The site on this target, a probable 3-phenylpropionate dioxygenase ferredoxin subunit, poses a mixed chemical problem. Its strands expose largely nonpolar side chains, while neighboring loops carry several acids and an arginine. A binder, here a nanobody, must cover the greasy surface without stranding those charges. Every structure and binding outcome below is computed rather than measured.

Target: MSETWTFVCADGELLPSEMKTVWDEVTATPIVVFNFDGHFYALEDRCSHEDYELSPGTFDGATGSIECVLHGARFDVRDGRALCAPAYGPVTKFPVKFQHGGVWTRDDRG

Starting nanobody: DVQLVESGGGLVQPGGSLRLSCAASESIARLGLTAWYRQGPGEQRELVAVILASGTIFYADSVKGRFTISRDNAKNMVYLLMSNLRPEDTAVYYCNRNRRDPWGQGTQVTVSS

Modelled complex:
Amino acid sequence: MSETWTFVCADGELLPSEMKTVWDEVTATPIVVFNFDGHFYALEDRCSHEDYELSPGTFDGATGSIECVLHGARFDVRDGRALCAPAYGPVTKFPVKFQHGGVWTRDDRG
Amino acid sequence: DVQLVESGGGLVQPGGSLRLSCAASESIARLGLTAWYRQGPGEQRELVAVILASGTIFYADSVKGRFTISRDNAKNMVYLLMSNLRPEDTAVYYCNRNRRDPWGQGTQVTVSS
Repeated sequence: MSETWTFVCADGELLPSEMKTVWDEVTATPIVVFNFDGHFYALEDRCSHEDYELSPGTFDGATGSIECVLHGARFDVRDGRALCAPAYGPVTKFPVKFQHGGVWTRDDRG
Repeated sequence: DVQLVESGGGLVQPGGSLRLSCAASESIARLGLTAWYRQGPGEQRELVAVILASGTIFYADSVKGRFTISRDNAKNMVYLLMSNLRPEDTAVYYCNRNRRDPWGQGTQVTVSS
């Protein structure tokens, strides 16, 4: 299994309370990366309640939550845990690293 | 399960263009990501292009600059505009969400040298 990392953004490019989706070409997985108060977190861009992406939803940079647009399921961006109904299970978390003046992530499953 | 139906394939000369269509049985606003795949003779099915619910788009390297994916939510359609076609693009083309839907019949594209 290749450990190919996907470039997300240059340092300083993704501001606090912003998010950006990238594509892991190895696993064919969309990954959304959040800047929560200067800390970067990556989750699968897929709501665990619905088979729909998270990134069209609302990222609350004050509380660190992402709300799915279809039914309002909410998740903690730091670890993907479900915060309220209708969400029942977590969203998958992916690693983030800082290298070569940028932010990188990958789908590390499998 | 969501039904996705491909159309628009055909025979075209090298350098030509075709536009493929993917019709959804449900609102594509609710589908999330939609992608085009292709399978050539004796080959594995491969990802060609993907469009996310956000509108973010990714392409396979082999088609960048030549193919354009787009979505029309009002018509429940996803399109793949193929330009500057090459014999290597000959394949059956499929649209699917995340490889988890049943595959449709696909639409044959043949680029005749």

Numbering runs sequentially along each chain, not by an antibody scheme. Mutations are always in the binder, and each trial modifies the best design so far, the incumbent.

## Trial 1

If the starting design acquires proline in place of Leu33, phenylalanine in place of Leu52 and glycine in place of Asn98, which way does binding move?

Prediction: Downward, most likely, with no reliable pose. Originally, Leu33 (CDR1) packs against target Trp23, Leu52 (CDR2) against target Thr21 and Pro30, and Asn98 (CDR3) grazes target Ala28. No single mutation can be blamed.

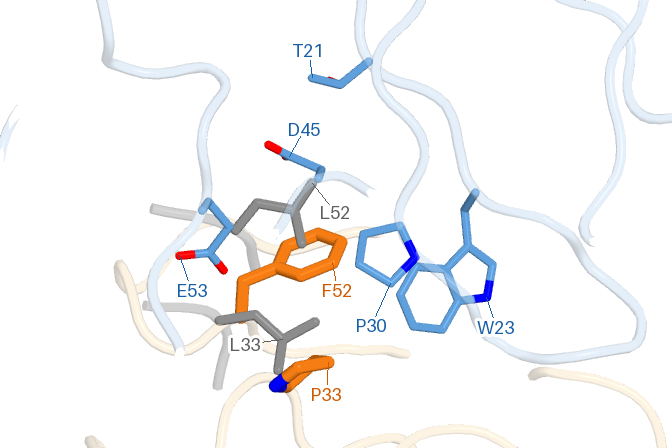
Binder Phe52 and Pro33 near target Thr21, Trp23, Pro30 and Glu53, with old side chains gray, new ones orange and target residues blue. Each close-up shows one of several predicted models, with close polar atoms joined by dashes; the description keeps to bonds found in a majority of the models.

## Trial 2

Claim: arginine in place of Val50, isoleucine in place of Arg97 and histidine in place of Arg100 make a better binder. Agree or disagree?

Prediction: Disagree; it binds worse, and its placement is uncertain. Arg97 has no steady contact, and Arg100 sits unfavorably near target Arg46. Val50 (CDR2), however, rests on target Trp23, where burying a charge may be costly.

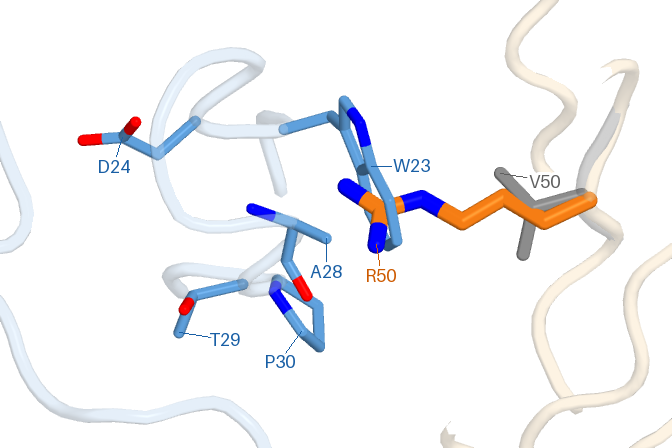
Binder Arg50, overlaid on the earlier pose, near target Trp23 and Pro30.

## Trial 3

Would proline in place of Leu33, glycine in place of Asn98 and lysine in place of Arg100 mature affinity?

Prediction: Yes, and this becomes the incumbent. Pro33 keeps the packing on target Trp23 but loses a backbone hydrogen bond to target Glu53; Gly98 still grazes target Ala28. The pose shifts, separating binder position 100 from target Arg46 and binder Asp61 from target Glu25, which framework Leu47 now touches. Relieving these two like-charge pairings plausibly helps.

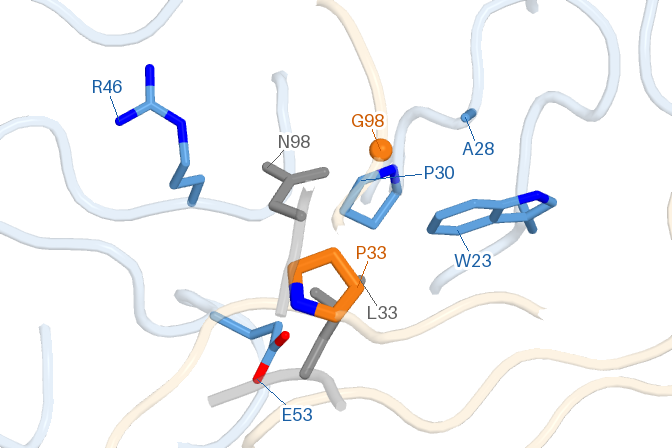
Binder Pro33 and Gly98 near target Trp23, Ala28 and Glu53.

## Trial 4

True or false: serine in place of Ala53, asparagine in place of Arg97 and lysine in place of Arg99 weaken binding.

Prediction: True, greatly, and no dependable pose emerges. In the incumbent, Ala53 (CDR2) touches target Tyr52, Arg97 brushes target Asp51, and Arg99 lies against target Arg109. Removing a positive charge beside that aspartate may hurt.

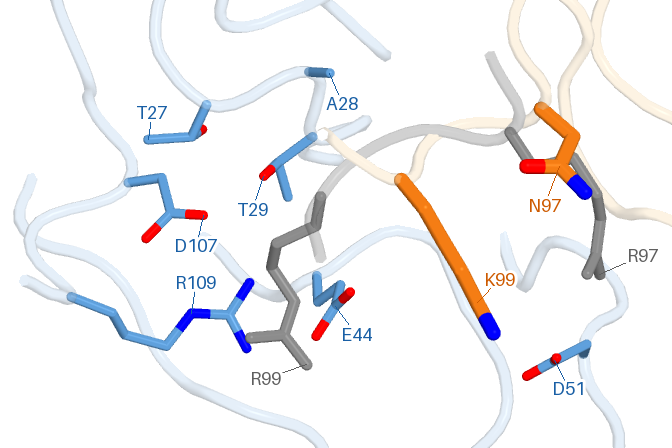
Binder Lys99 and Asn97 with target Asp51, Asp107 and Arg109.

## Trial 5

Is the variant with tyrosine in place of Ala53, histidine in place of Phe58 and alanine in place of Gly98 a gain or a loss?

Prediction: Seemingly a large loss, without a trustworthy pose. Phe58 (CDR2) covers target Thr21, Val22 and Trp23, a patch that polar histidine may suit poorly. Tyrosine could also crowd the backbone hydrogen bond from binder position 53 to target Glu53.

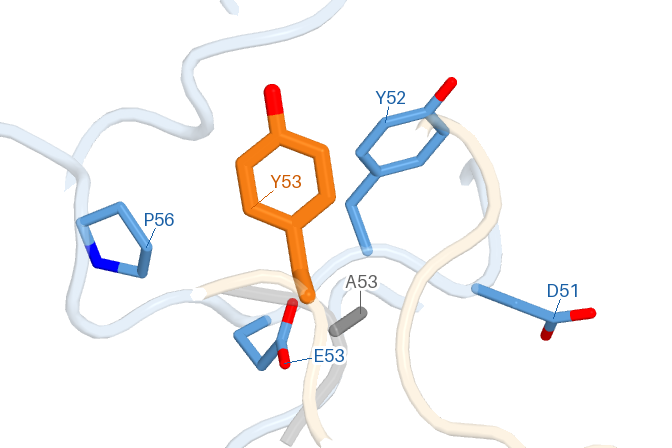
Binder Tyr53 near target Tyr52, Glu53 and Pro56.

## Trial 6

Do leucine in place of Pro33, methionine in place of Thr34 and arginine in place of Ser54 strengthen binding?

Prediction: No, binding gets much weaker, and docking is unresolved. Pro33 sits on target Trp23, while Thr34 has no steady partner. Ser54 (CDR2) hydrogen-bonds to target Glu53 beside target Tyr52 and Pro56, a niche perhaps too tight for arginine.

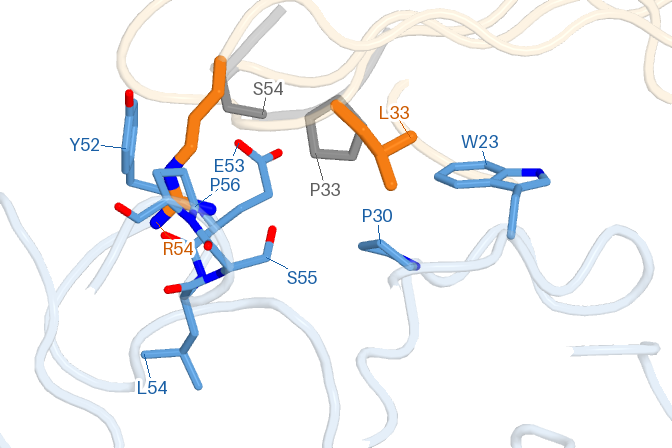
Binder Arg54 and Leu33, overlaid on the earlier pose, near target Trp23, Glu53 and Pro56.

## Trial 7

Suppose the incumbent acquires tyrosine in place of Leu31, valine in place of Gly32 and isoleucine in place of Val50. Where does binding go?

Prediction: Sharply downward, most likely, with no settled pose. Leu31 and Gly32 (CDR1) skim target Asp51, and Val50 meets target Trp23. All three side chains grow, so crowding is possible.

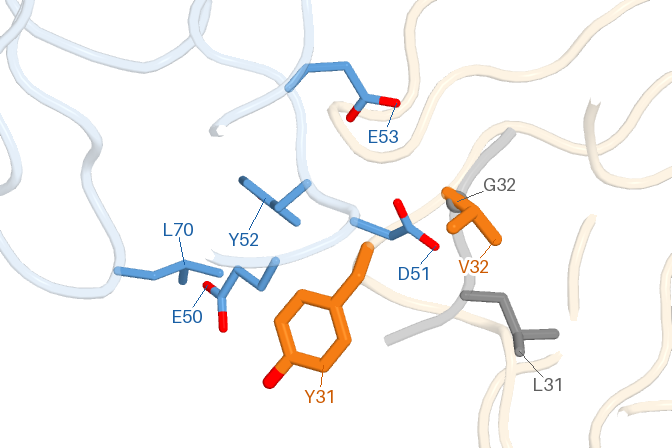
Binder Tyr31 and Val32, overlaid on the earlier pose, near target Asp51 and Tyr52.

## Trial 8

Claim: leucine in place of Arg30, lysine in place of Leu31 and tryptophan in place of Pro33 improve CDR1. Agree or disagree?

Prediction: Disagree; it binds worse. Position 30 trades target Leu70 for target Tyr52, Lys31 only grazes target Asp51, and Trp33 reaches target Ala28 as well as Trp23. These contacts do not explain the decline.

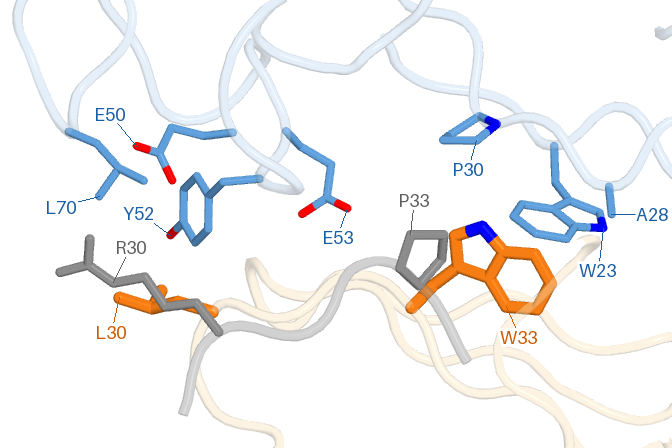
Binder Trp33 and Leu30 with target Trp23, Ala28, Tyr52 and Leu70.

## Trial 9

Would phenylalanine in place of Leu52, tyrosine in place of Phe58 and arginine in place of Gly98 count as affinity maturation?

Prediction: No, affinity erodes badly, and the pose is doubtful. Leu52 nestles against target Trp23, Pro30 and Glu53. The hydroxyl added at binder position 58, or the bulky charge replacing glycine near target Ala28, may fit poorly.

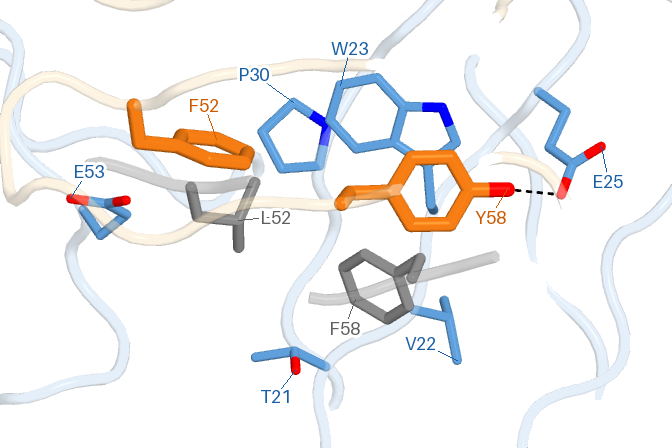
Binder Phe52 and Tyr58 near target Thr21, Val22, Trp23 and Pro30.

## Trial 10

True or false: phenylalanine in place of Leu52, serine in place of Ala53 and alanine in place of Ile57 weaken binding.

Prediction: False; binding strengthens, giving a new incumbent. Phe52 keeps leucine's partners and adds target Thr21. Ser53 gives up packing on target Tyr52 but gains a second hydrogen bond to target Glu53, as binder Ser54 loses its own. Position 57 stays out of steady contact. Phe52 and Ser53 each appeared in losing variants, so their value seems to depend on the accompanying mutations.

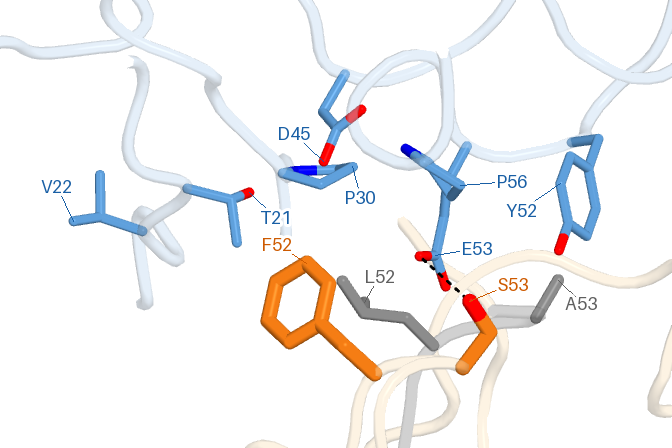
Binder Phe52 and Ser53 with target Thr21, Pro30 and Glu53.

## Trial 11

Gain or loss: tyrosine in place of Arg30, tyrosine in place of Phe58 and alanine in place of Gly98?

Prediction: Seemingly a heavy loss, with no convincing pose. Arg30 only brushes target Tyr52, Phe58 packs against target Val22, and Gly98 skirts target Trp23, Ala28 and Arg46. Tyr58 and Ala98 both recur from earlier losses, making each a suspect.

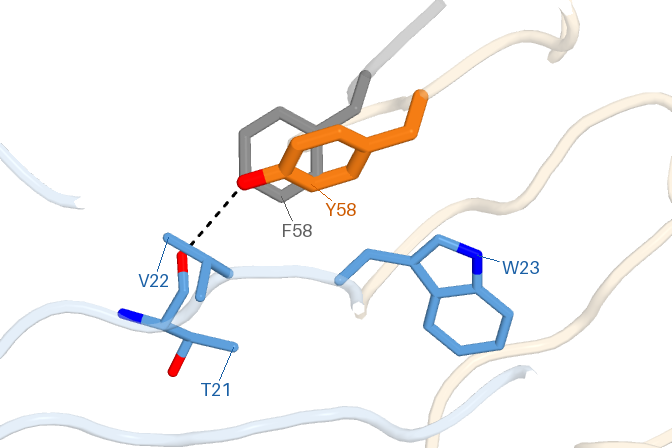
Binder Tyr58 near target Thr21, Val22 and Trp23.

## Trial 12

Do tyrosine in place of Phe52, glycine in place of Ser53 and glutamate in place of Gly98 tighten binding?

Prediction: No, it weakens greatly, leaving the placement unclear. The variant adds a hydroxyl to the ring packed on target Pro30, removes one that bonds to target Glu53, and brings charge near target Ala28. Any of these could be costly.

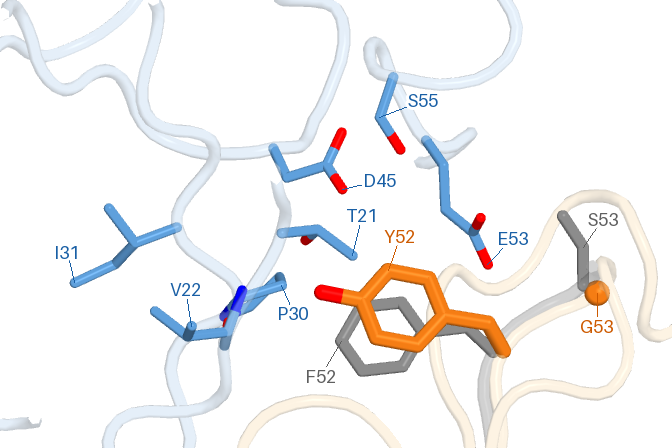
Binder Tyr52 and Gly53, overlaid on the earlier pose, near target Thr21, Pro30 and Glu53.

## Trial 13

With tyrosine in place of Gly32, isoleucine in place of Val50 and asparagine in place of Ser53, which direction does binding take?

Prediction: Steeply downward, most likely, and no firm pose appears. Gly32 now shares a backbone hydrogen bond with target Asp51, a close approach that a ring might obstruct. Larger side chains may also disturb the fit at target Trp23 and Glu53.

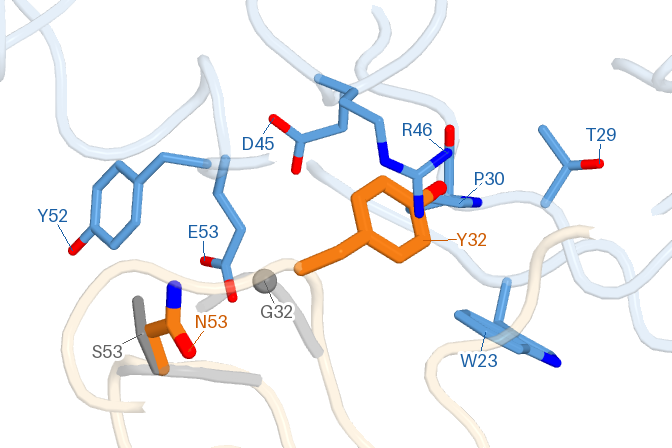
Binder Asn53 and Tyr32, overlaid on the earlier pose, near target Trp23, Tyr52 and Glu53.

## Trial 14

Claim: leucine in place of Ala29, methionine in place of Thr34 and leucine in place of Arg99 make a better binder. Agree or disagree?

Prediction: Agree, and it takes over as incumbent. In CDR1, position 29 still grazes target Tyr52 and position 34 still lacks a partner. Arg99 had a backbone hydrogen bond to target Ala28 and a salt bridge to target Asp107, but pressed against target Arg109. Leu99 simply packs on that alanine. Shedding the repulsion may outweigh lost contacts, including binder Tyr37's hydrogen bonds, though no mutation is tested alone.

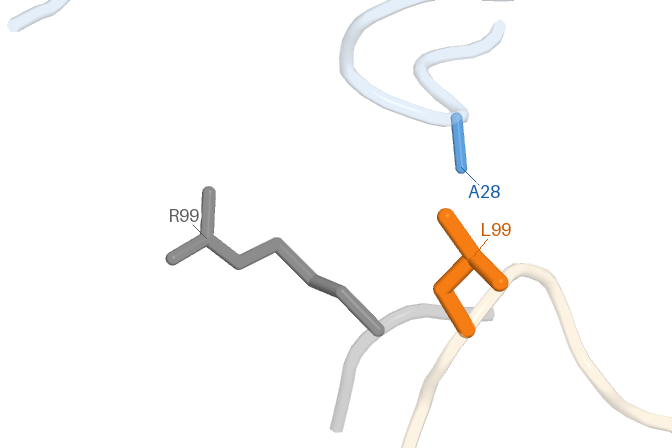
Leucine in place of binder Arg99 beside target Ala28, with the old binder overlaid on the new pose.

## Trial 15

Would alanine in place of Ser53, arginine in place of Leu99 and arginine in place of Lys100 be affinity-maturing?

Prediction: No, affinity erodes severely. Ala53 keeps only the backbone hydrogen bond to target Glu53. Arg99 trades packing on target Ala28 for a hydrogen bond to target Thr27's backbone. Arg100 retains lysine's salt bridge with target Asp51 but presses against the already nearby target Arg46, perhaps increasing repulsion.

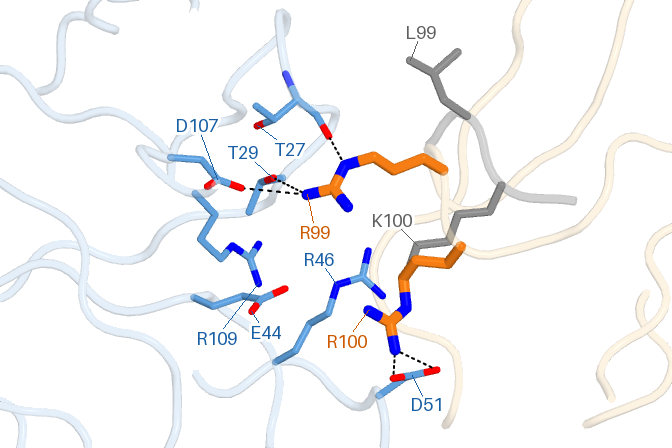
Binder Arg100 and Arg99 with target Thr27, Arg46 and Asp51.

## Trial 16

True or false: tyrosine in place of Leu29, phenylalanine in place of Val50 and tryptophan in place of Phe58 weaken binding.

Prediction: True, markedly, and the docking becomes unreliable. Leu29 is peripheral, but Val50 and Phe58 already meet target Trp23, where larger rings may find no room.

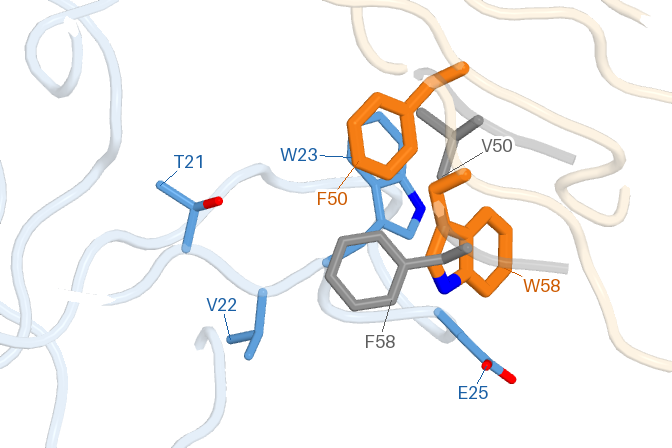
Binder Trp58 and Phe50 near target Val22 and Trp23.

## Trial 17

Are alanine in place of Leu31, lysine in place of Arg97 and phenylalanine in place of Lys100 together a gain or a loss?

Prediction: Seemingly a major loss, with no secure pose. Leu31 merely skims target Asp51, whereas Arg97 and Lys100 both form salt bridges with it. Phenylalanine cannot form one, and lysine may not reproduce arginine's geometry.

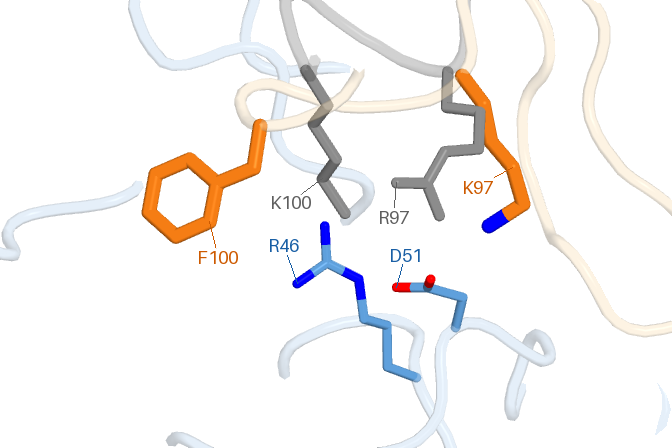
Binder Phe100 and Lys97, overlaid on the earlier pose, near target Arg46 and Asp51.

## Trial 18

Do glycine in place of Leu29, glutamate in place of Leu31 and tryptophan in place of Ser53 strengthen binding?

Prediction: No, it gets far weaker, and the pose is indeterminate. Leu29 has little contact to lose, but Glu31 could repel target Asp51, and tryptophan is unlikely to match serine's compact bonding to target Glu53.

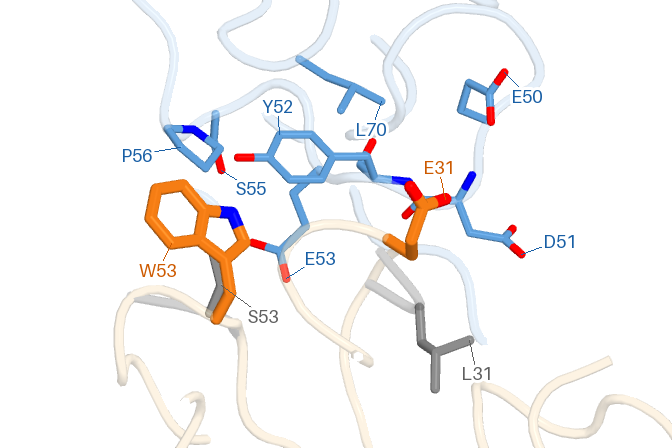
Binder Trp53 and Glu31, overlaid on the earlier pose, near target Asp51, Tyr52 and Glu53.

## What the target wants

The overall best design comes from trial 14 and carries the mutations of trials 3 and 10. It is predicted to bind far better than the start, with a confidently modelled interface.

Final nanobody: DVQLVESGGGLVQPGGSLRLSCAASESILRLGPMAWYRQGPGEQRELVAVIFSSGTAFYADSVKGRFTISRDNAKNMVYLLMSNLRPEDTAVYYCNRGLKDPWGQGTQVTVSS

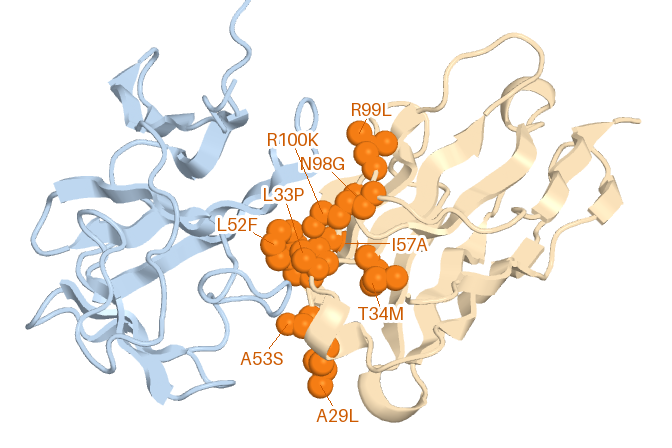
The final complex, target pale blue and binder pale orange, with side chains that differ from the start as orange spheres.

The predictions favor nonpolar cover for target Trp23 and its neighbors: compact Pro33 and Val50, plus phenylalanines at binder positions 52 and 58. Framework Leu47 packs on target Glu25, and Leu99 on target Ala28. At the acidic loop, they favor small, hydrogen-bonding Ser53 for target Glu53, and positive Arg97 and Lys100 for target Asp51, although Lys100 remains near target Arg46.

They disfavor enlarging binder Gly32, Val50 or Gly98, adding bulk at position 53, making either phenylalanine more polar, and restoring arginines at 99 and 100. Because mutations always come in threes, these preferences remain inferences from combinations.